The target is a c-type cytochrome from Pseudomonadota: MKTLHLLAVCAALVLPASDARGEDAAAGEARYAETCINCHGKAGKGMASFPSIVGRDADYIADRLMQYRAREMVGPNSAIMMSWAEKLSDEEIANLAAYISATFQ

The starting binder is an antibody Fv: VH: QVQLVQSGAEVKKPGASVKVSCKASGYTFTDYFINWVRQATGQGLEWMGWIFLGSGSTGYAQKFQGRVTMTRNTSISTAYMELSSLRSEDTAVYYCARALDVFHIFTLDYWGQGTTVTVSS VL: QSVLTQPPSVSAAPGQKVTISCSGSSSNIGEFYVSWYQQLPGTAPKLLIYDDNKRPSGIPDRFSGSKSGTSATLGITGLQTGDEADYYCGTPDDSVSEPLVFGGGTKLTVL

The site combines a loop-rich stretch of the target, including N38, M47 and F50, with helical residues such as T35, I80 and W84. Binder residues are marked VH or VL, unmarked residues belong to the target, and numbering runs sequentially along each chain. All structures and outcomes here are computed predictions, untested by experiment. Each design is compared with the baseline, the best design so far.

## Design 1: VL D51T

Problem: VL D51 only grazes N38. Does VL D51T leave predicted binding better or worse?

Solution: Neither; it looks about equal, so the baseline stays. Threonine makes no steady contact, and there is probably little to lose.

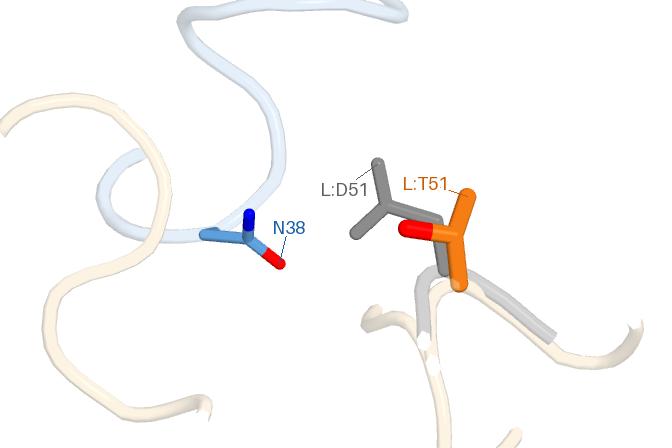
VL D51T near N38, with the old side chain gray, the new one orange and target residues blue. In every panel, a dashed line is a polar contact in that particular model; the description keeps to bonds found in a majority of the models.

## Design 2: VH I105P

Problem: VH I105, in CDR-H3, rests against C39 and F50. Does VH I105P do anything to binding?

Solution: Yes, it strengthens predicted binding and joins the baseline. Proline keeps only the C39 contact, while VH F52 gains I80. The proline ring may favor a loop shape that seats the antibody better.

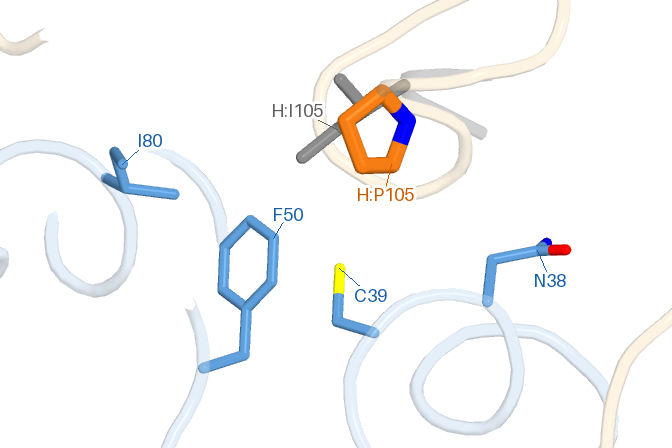
VH I105P with N38, C39, F50 and I80.

## Design 3: VH W50N/P105I

Problem: VH W50 lies against S49 and I80, and VH P105 against C39. Is binding lost with VH W50N/P105I?

Solution: Yes, predicted binding declines sharply, and the antibody cannot be placed reliably. Isoleucine already ranks below proline here, and removing the broad tryptophan ring probably adds to the damage, though that mutation is not tested alone.

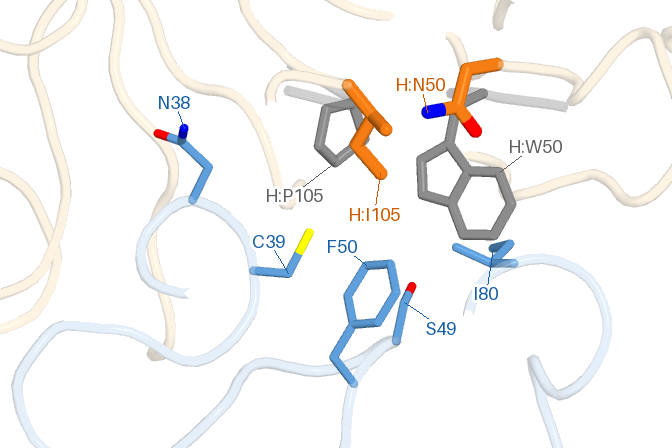
VH W50N/P105I with C39, S49, F50 and I80.

## Design 4: VH F103P

Problem: VH F103 touches T35 and W84, and its backbone hydrogen-bonds to N38. Is VH F103P bad news for binding?

Solution: No, predicted binding rises, and the mutation is kept. Proline retains T35 and W84 without the hydrogen bond, and VH P105 now reaches F50. A smaller residue may let the loop settle closer.

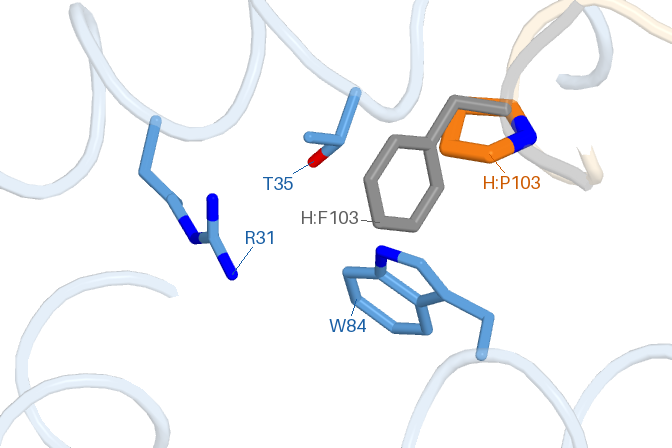
VH F103P with R31, T35 and W84.

## Design 5: VL D51S

Problem: In this baseline, VL D51 hydrogen-bonds to N38. Is binding better or worse with VL D51S?

Solution: Worse, by prediction. Serine has no lasting contact with the target. The lost hydrogen bond is the likely cost; threonine is tolerated in a background where that bond has not formed.

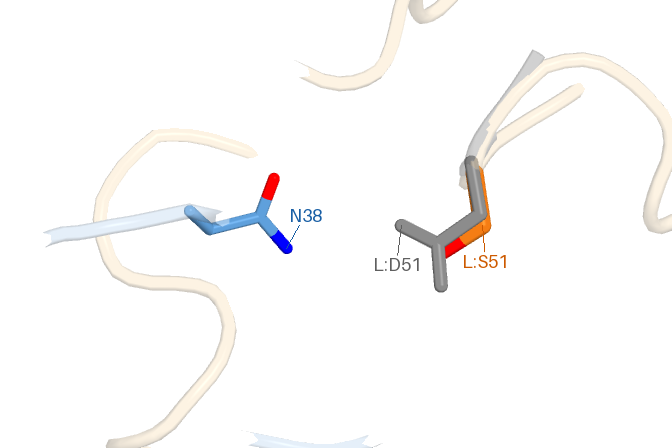
VL D51S beside N38.

## Design 6: VH S57T/VL P99G

Problem: VH S57 brushes P76 and N77, and VL P99 brushes M47. Does VH S57T/VL P99G affect binding at all?

Solution: Yes, modelled binding strengthens, and both mutations carry forward. Threonine meets I80, while glycine still only skims M47. VH W50 gains F50, and VL E98 contacts A48 and hydrogen-bonds to its backbone. The added methyl group, a more flexible CDR-L3 or both could be responsible.

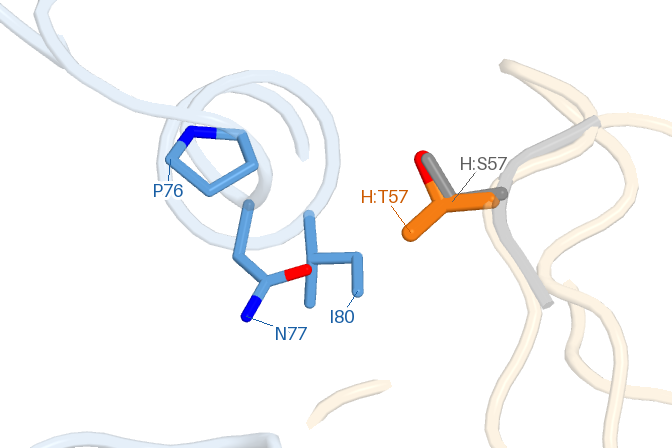
VH S57T with P76, N77 and I80.

## Design 7: VH F106S

Problem: VH F106 sits against M47 and F50. Does VH F106S cost any binding?

Solution: No, predicted binding is preserved, and the baseline stands. Serine makes no steady contact, but other binder residues also cover M47 and F50, which may make the ring dispensable.

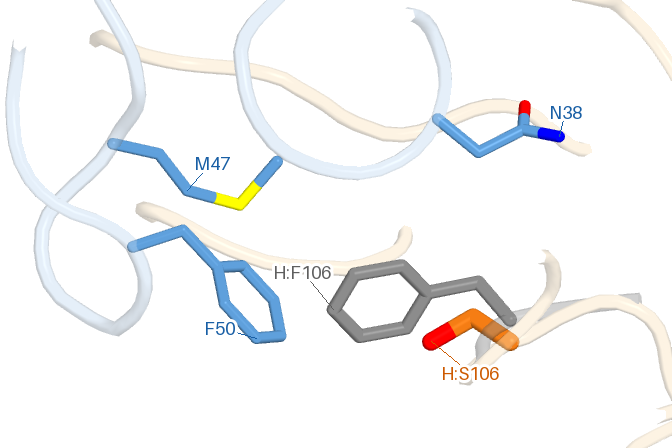
VH F106S with N38, M47 and F50.

## Design 8: VH H104N

Problem: VH H104 has only glancing contact with E34 and N38. Does VH H104N spell trouble?

Solution: Yes, predicted binding suffers. Asparagine settles against N38, but VL D51 loses its hydrogen bond there and VH T57 leaves I80. The new amide may displace a better partner for N38.

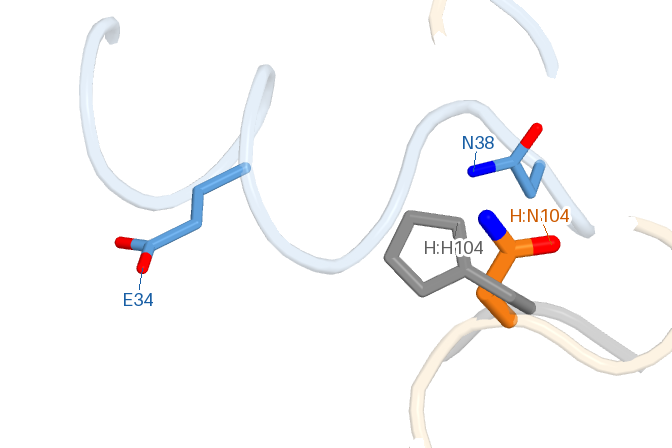
VH H104N with E34 and N38.

## Design 9: VH P103S

Problem: VH P103 contacts T35 and W84. With VH P103S, does the antibody hold the target more or less tightly than the baseline does?

Solution: Neither; predicted binding is about level, so proline stays. Serine keeps only T35 and VH T57 loses I80, while VH V102 gains S83 and VH H104 hydrogen-bonds to N38. Small size may matter more here than proline's rigidity.

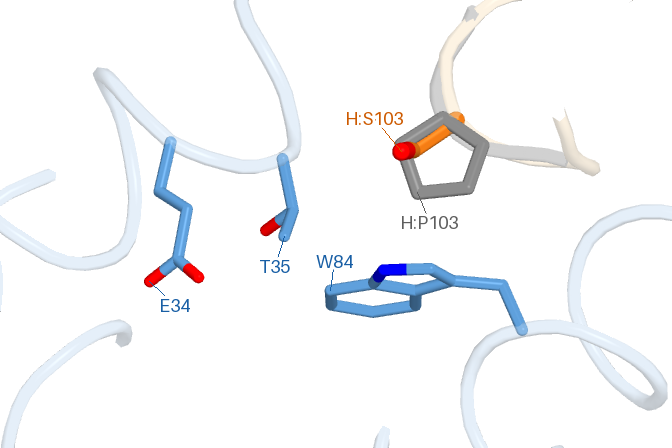
VH P103S with E34, T35 and W84.

## Design 10: VL E98H

Problem: VL E98 leans on A48 and hydrogen-bonds to its backbone. Does VL E98H change binding?

Solution: Not really; it is predicted to be neutral and is not kept. Histidine touches A48 without the hydrogen bond, and VL P92 gains M47. That bond seems replaceable.

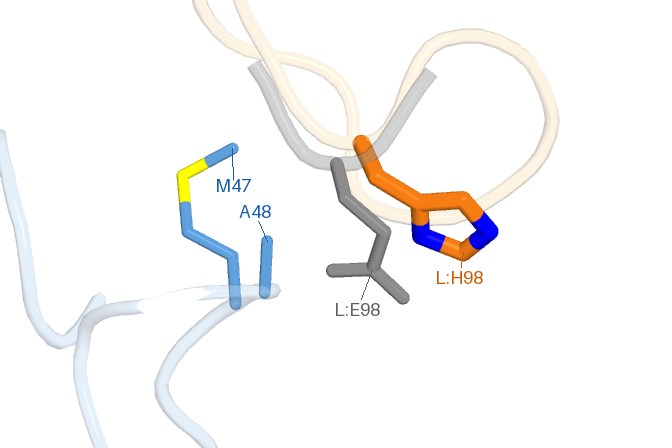
VL E98H with M47 and A48.

## Design 11: VL E31I

Problem: VL E31, in CDR-L1, touches G41 and shares a backbone-to-backbone hydrogen bond with K42. Is binding lost with VL E31I?

Solution: Yes, computed binding declines. Isoleucine keeps the backbone bond but rests on K42 instead of G41. An acidic side chain probably suits this lysine-bearing loop better than a branched, nonpolar one.

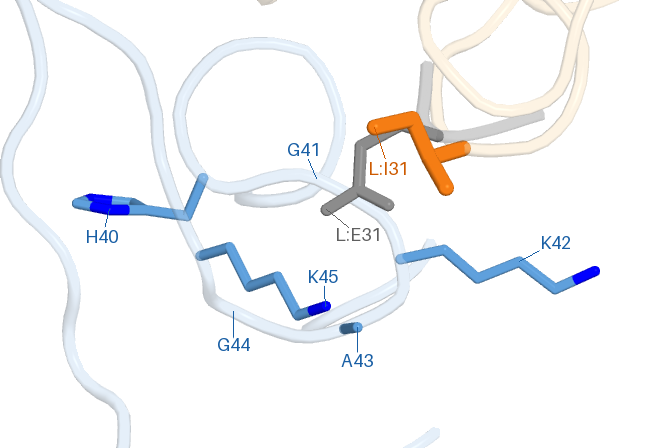
VL E31I with the target loop from H40 to K45.

## Design 12: VL G99R

Problem: VL G99 just skims M47. Is VL G99R bad news?

Solution: Yes, predicted binding suffers. Arginine finds no stable partner, and VL E98 trades its A48 hydrogen bond for bonds to S49 and contact with M47. VH T57 loses I80 and VH F106 loses F50. Each of these losses is tolerated in another design, so a wider shift forced by the bulky side chain may be the cause.

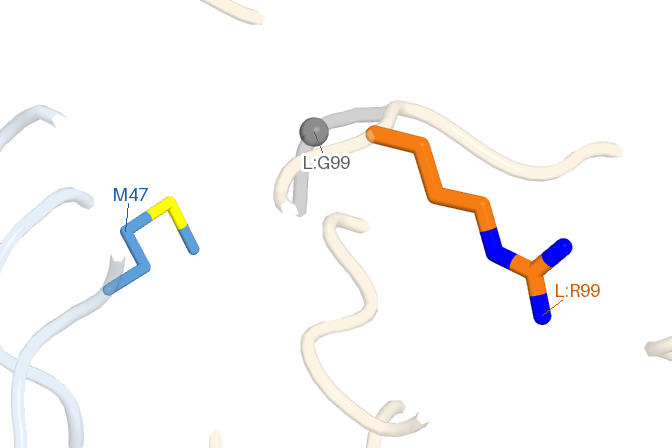
VL G99R near M47.

## Design 13: VH V102S/P103Q

Problem: VH V102 touches W84, and VH P103 touches T35 and W84. Is binding better or worse with VH V102S/P103Q?

Solution: It is predicted to be worse. Serine only grazes S83 and W84, although glutamine keeps proline's partners and VH H104 gains a hydrogen bond to N38. Less nonpolar cover for W84 or glutamine's greater length could explain the drop.

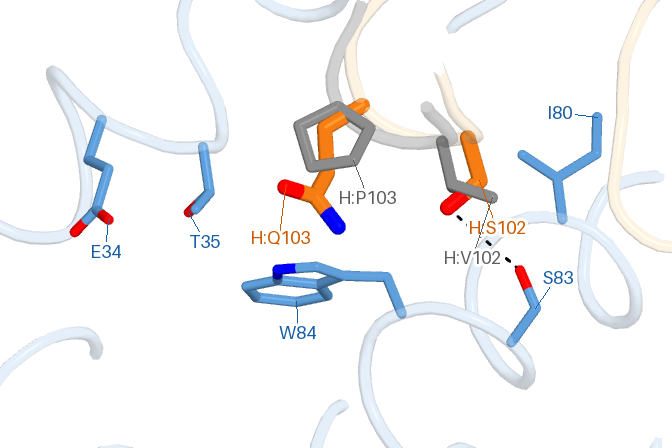
VH V102S/P103Q with T35, S83 and W84.

## Design 14: VH F52I/VL P92S

Problem: VH F52 spans I80 and S83, while VL P92 lightly brushes N38 and M47. Does VH F52I/VL P92S do anything to binding?

Solution: Yes, it greatly weakens predicted binding. Isoleucine reaches only I80, and serine remains marginal. VH W50 also loses S49, and VH T57 loses I80. Either the missing aromatic ring or a looser CDR-L3 might unsettle the fit; this pair cannot separate them.

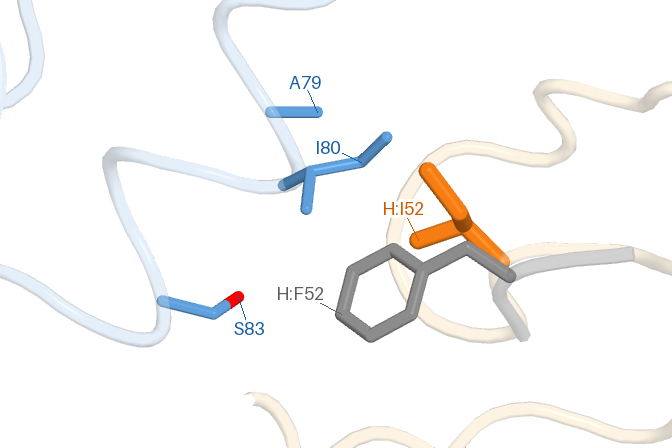
VH F52I with A79, I80 and S83.

## Design 15: VH G59R/VL Y33E

Problem: VH G59 scarcely reaches S49. VL Y33 lies against I37 and N38 and hydrogen-bonds to the backbone of A33. Does binding fall with VH G59R/VL Y33E?

Solution: Yes, predicted binding falls steeply. Arginine contacts S49, which VH W50 loses. Glutamate keeps I37 and N38 and adds hydrogen bonds to N38, but gives up A33. Crowding by arginine, loss of the tyrosine or both may outweigh the new bonds.

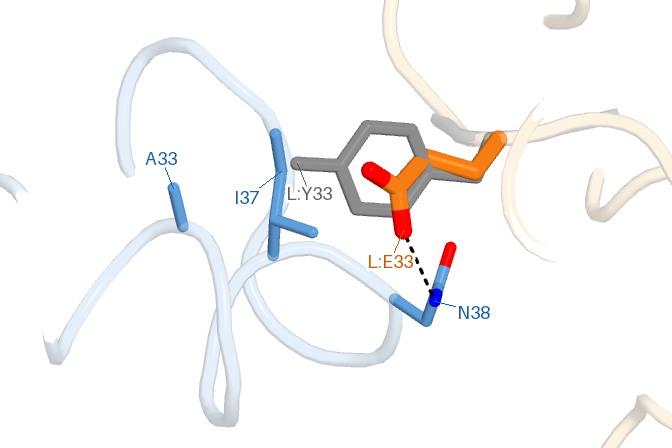
VL Y33E with A33, I37 and N38.

## What this target wants

The best design overall is design 6, carrying VH S57T/F103P/I105P and VL P99G. It is predicted to bind far better than the start, with moderate confidence in the modelled interface.

Its sequence is: VH: QVQLVQSGAEVKKPGASVKVSCKASGYTFTDYFINWVRQATGQGLEWMGWIFLGSGTTGYAQKFQGRVTMTRNTSISTAYMELSSLRSEDTAVYYCARALDVPHPFTLDYWGQGTTVTVSS VL: QSVLTQPPSVSAAPGQKVTISCSGSSSNIGEFYVSWYQQLPGTAPKLLIYDDNKRPSGIPDRFSGSKSGTSATLGITGLQTGDEADYYCGTPDDSVSEGLVFGGGTKLTVL

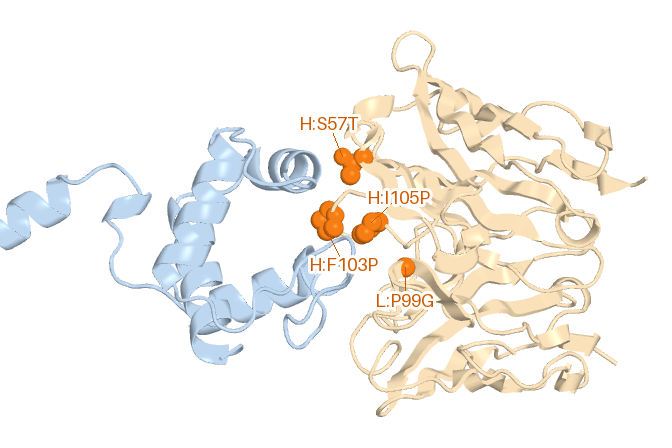
The final complex, with the target pale blue, the binder pale orange and side chains that differ from the start as orange spheres.

On the VH side, the predictions favor nonpolar cover around I80, supplied by the aromatic VH F33, VH W50 and VH F52, with VH T57 alongside. In CDR-H3, they favor proline at VH 105 against C39 and F50, a small residue at VH 103 beside T35, and histidine over asparagine at VH 104. VH V102 covers W84, while the ring of VH F106 appears optional.

On the VL side, they favor glutamate at VL 31 by the K42 loop and aspartate at VL 51 to hydrogen-bond with N38. The aromatic VL F32 and VL Y33 lie over the N38 region. VL 98 accepts either glutamate or histidine.

The predictions argue against isoleucine at VL 31 and a bulky arginine at VL 99. They also suggest keeping the rings at VH 50, VH 52 and VL 33: each of the largest drops involves removing one, though always alongside another mutation.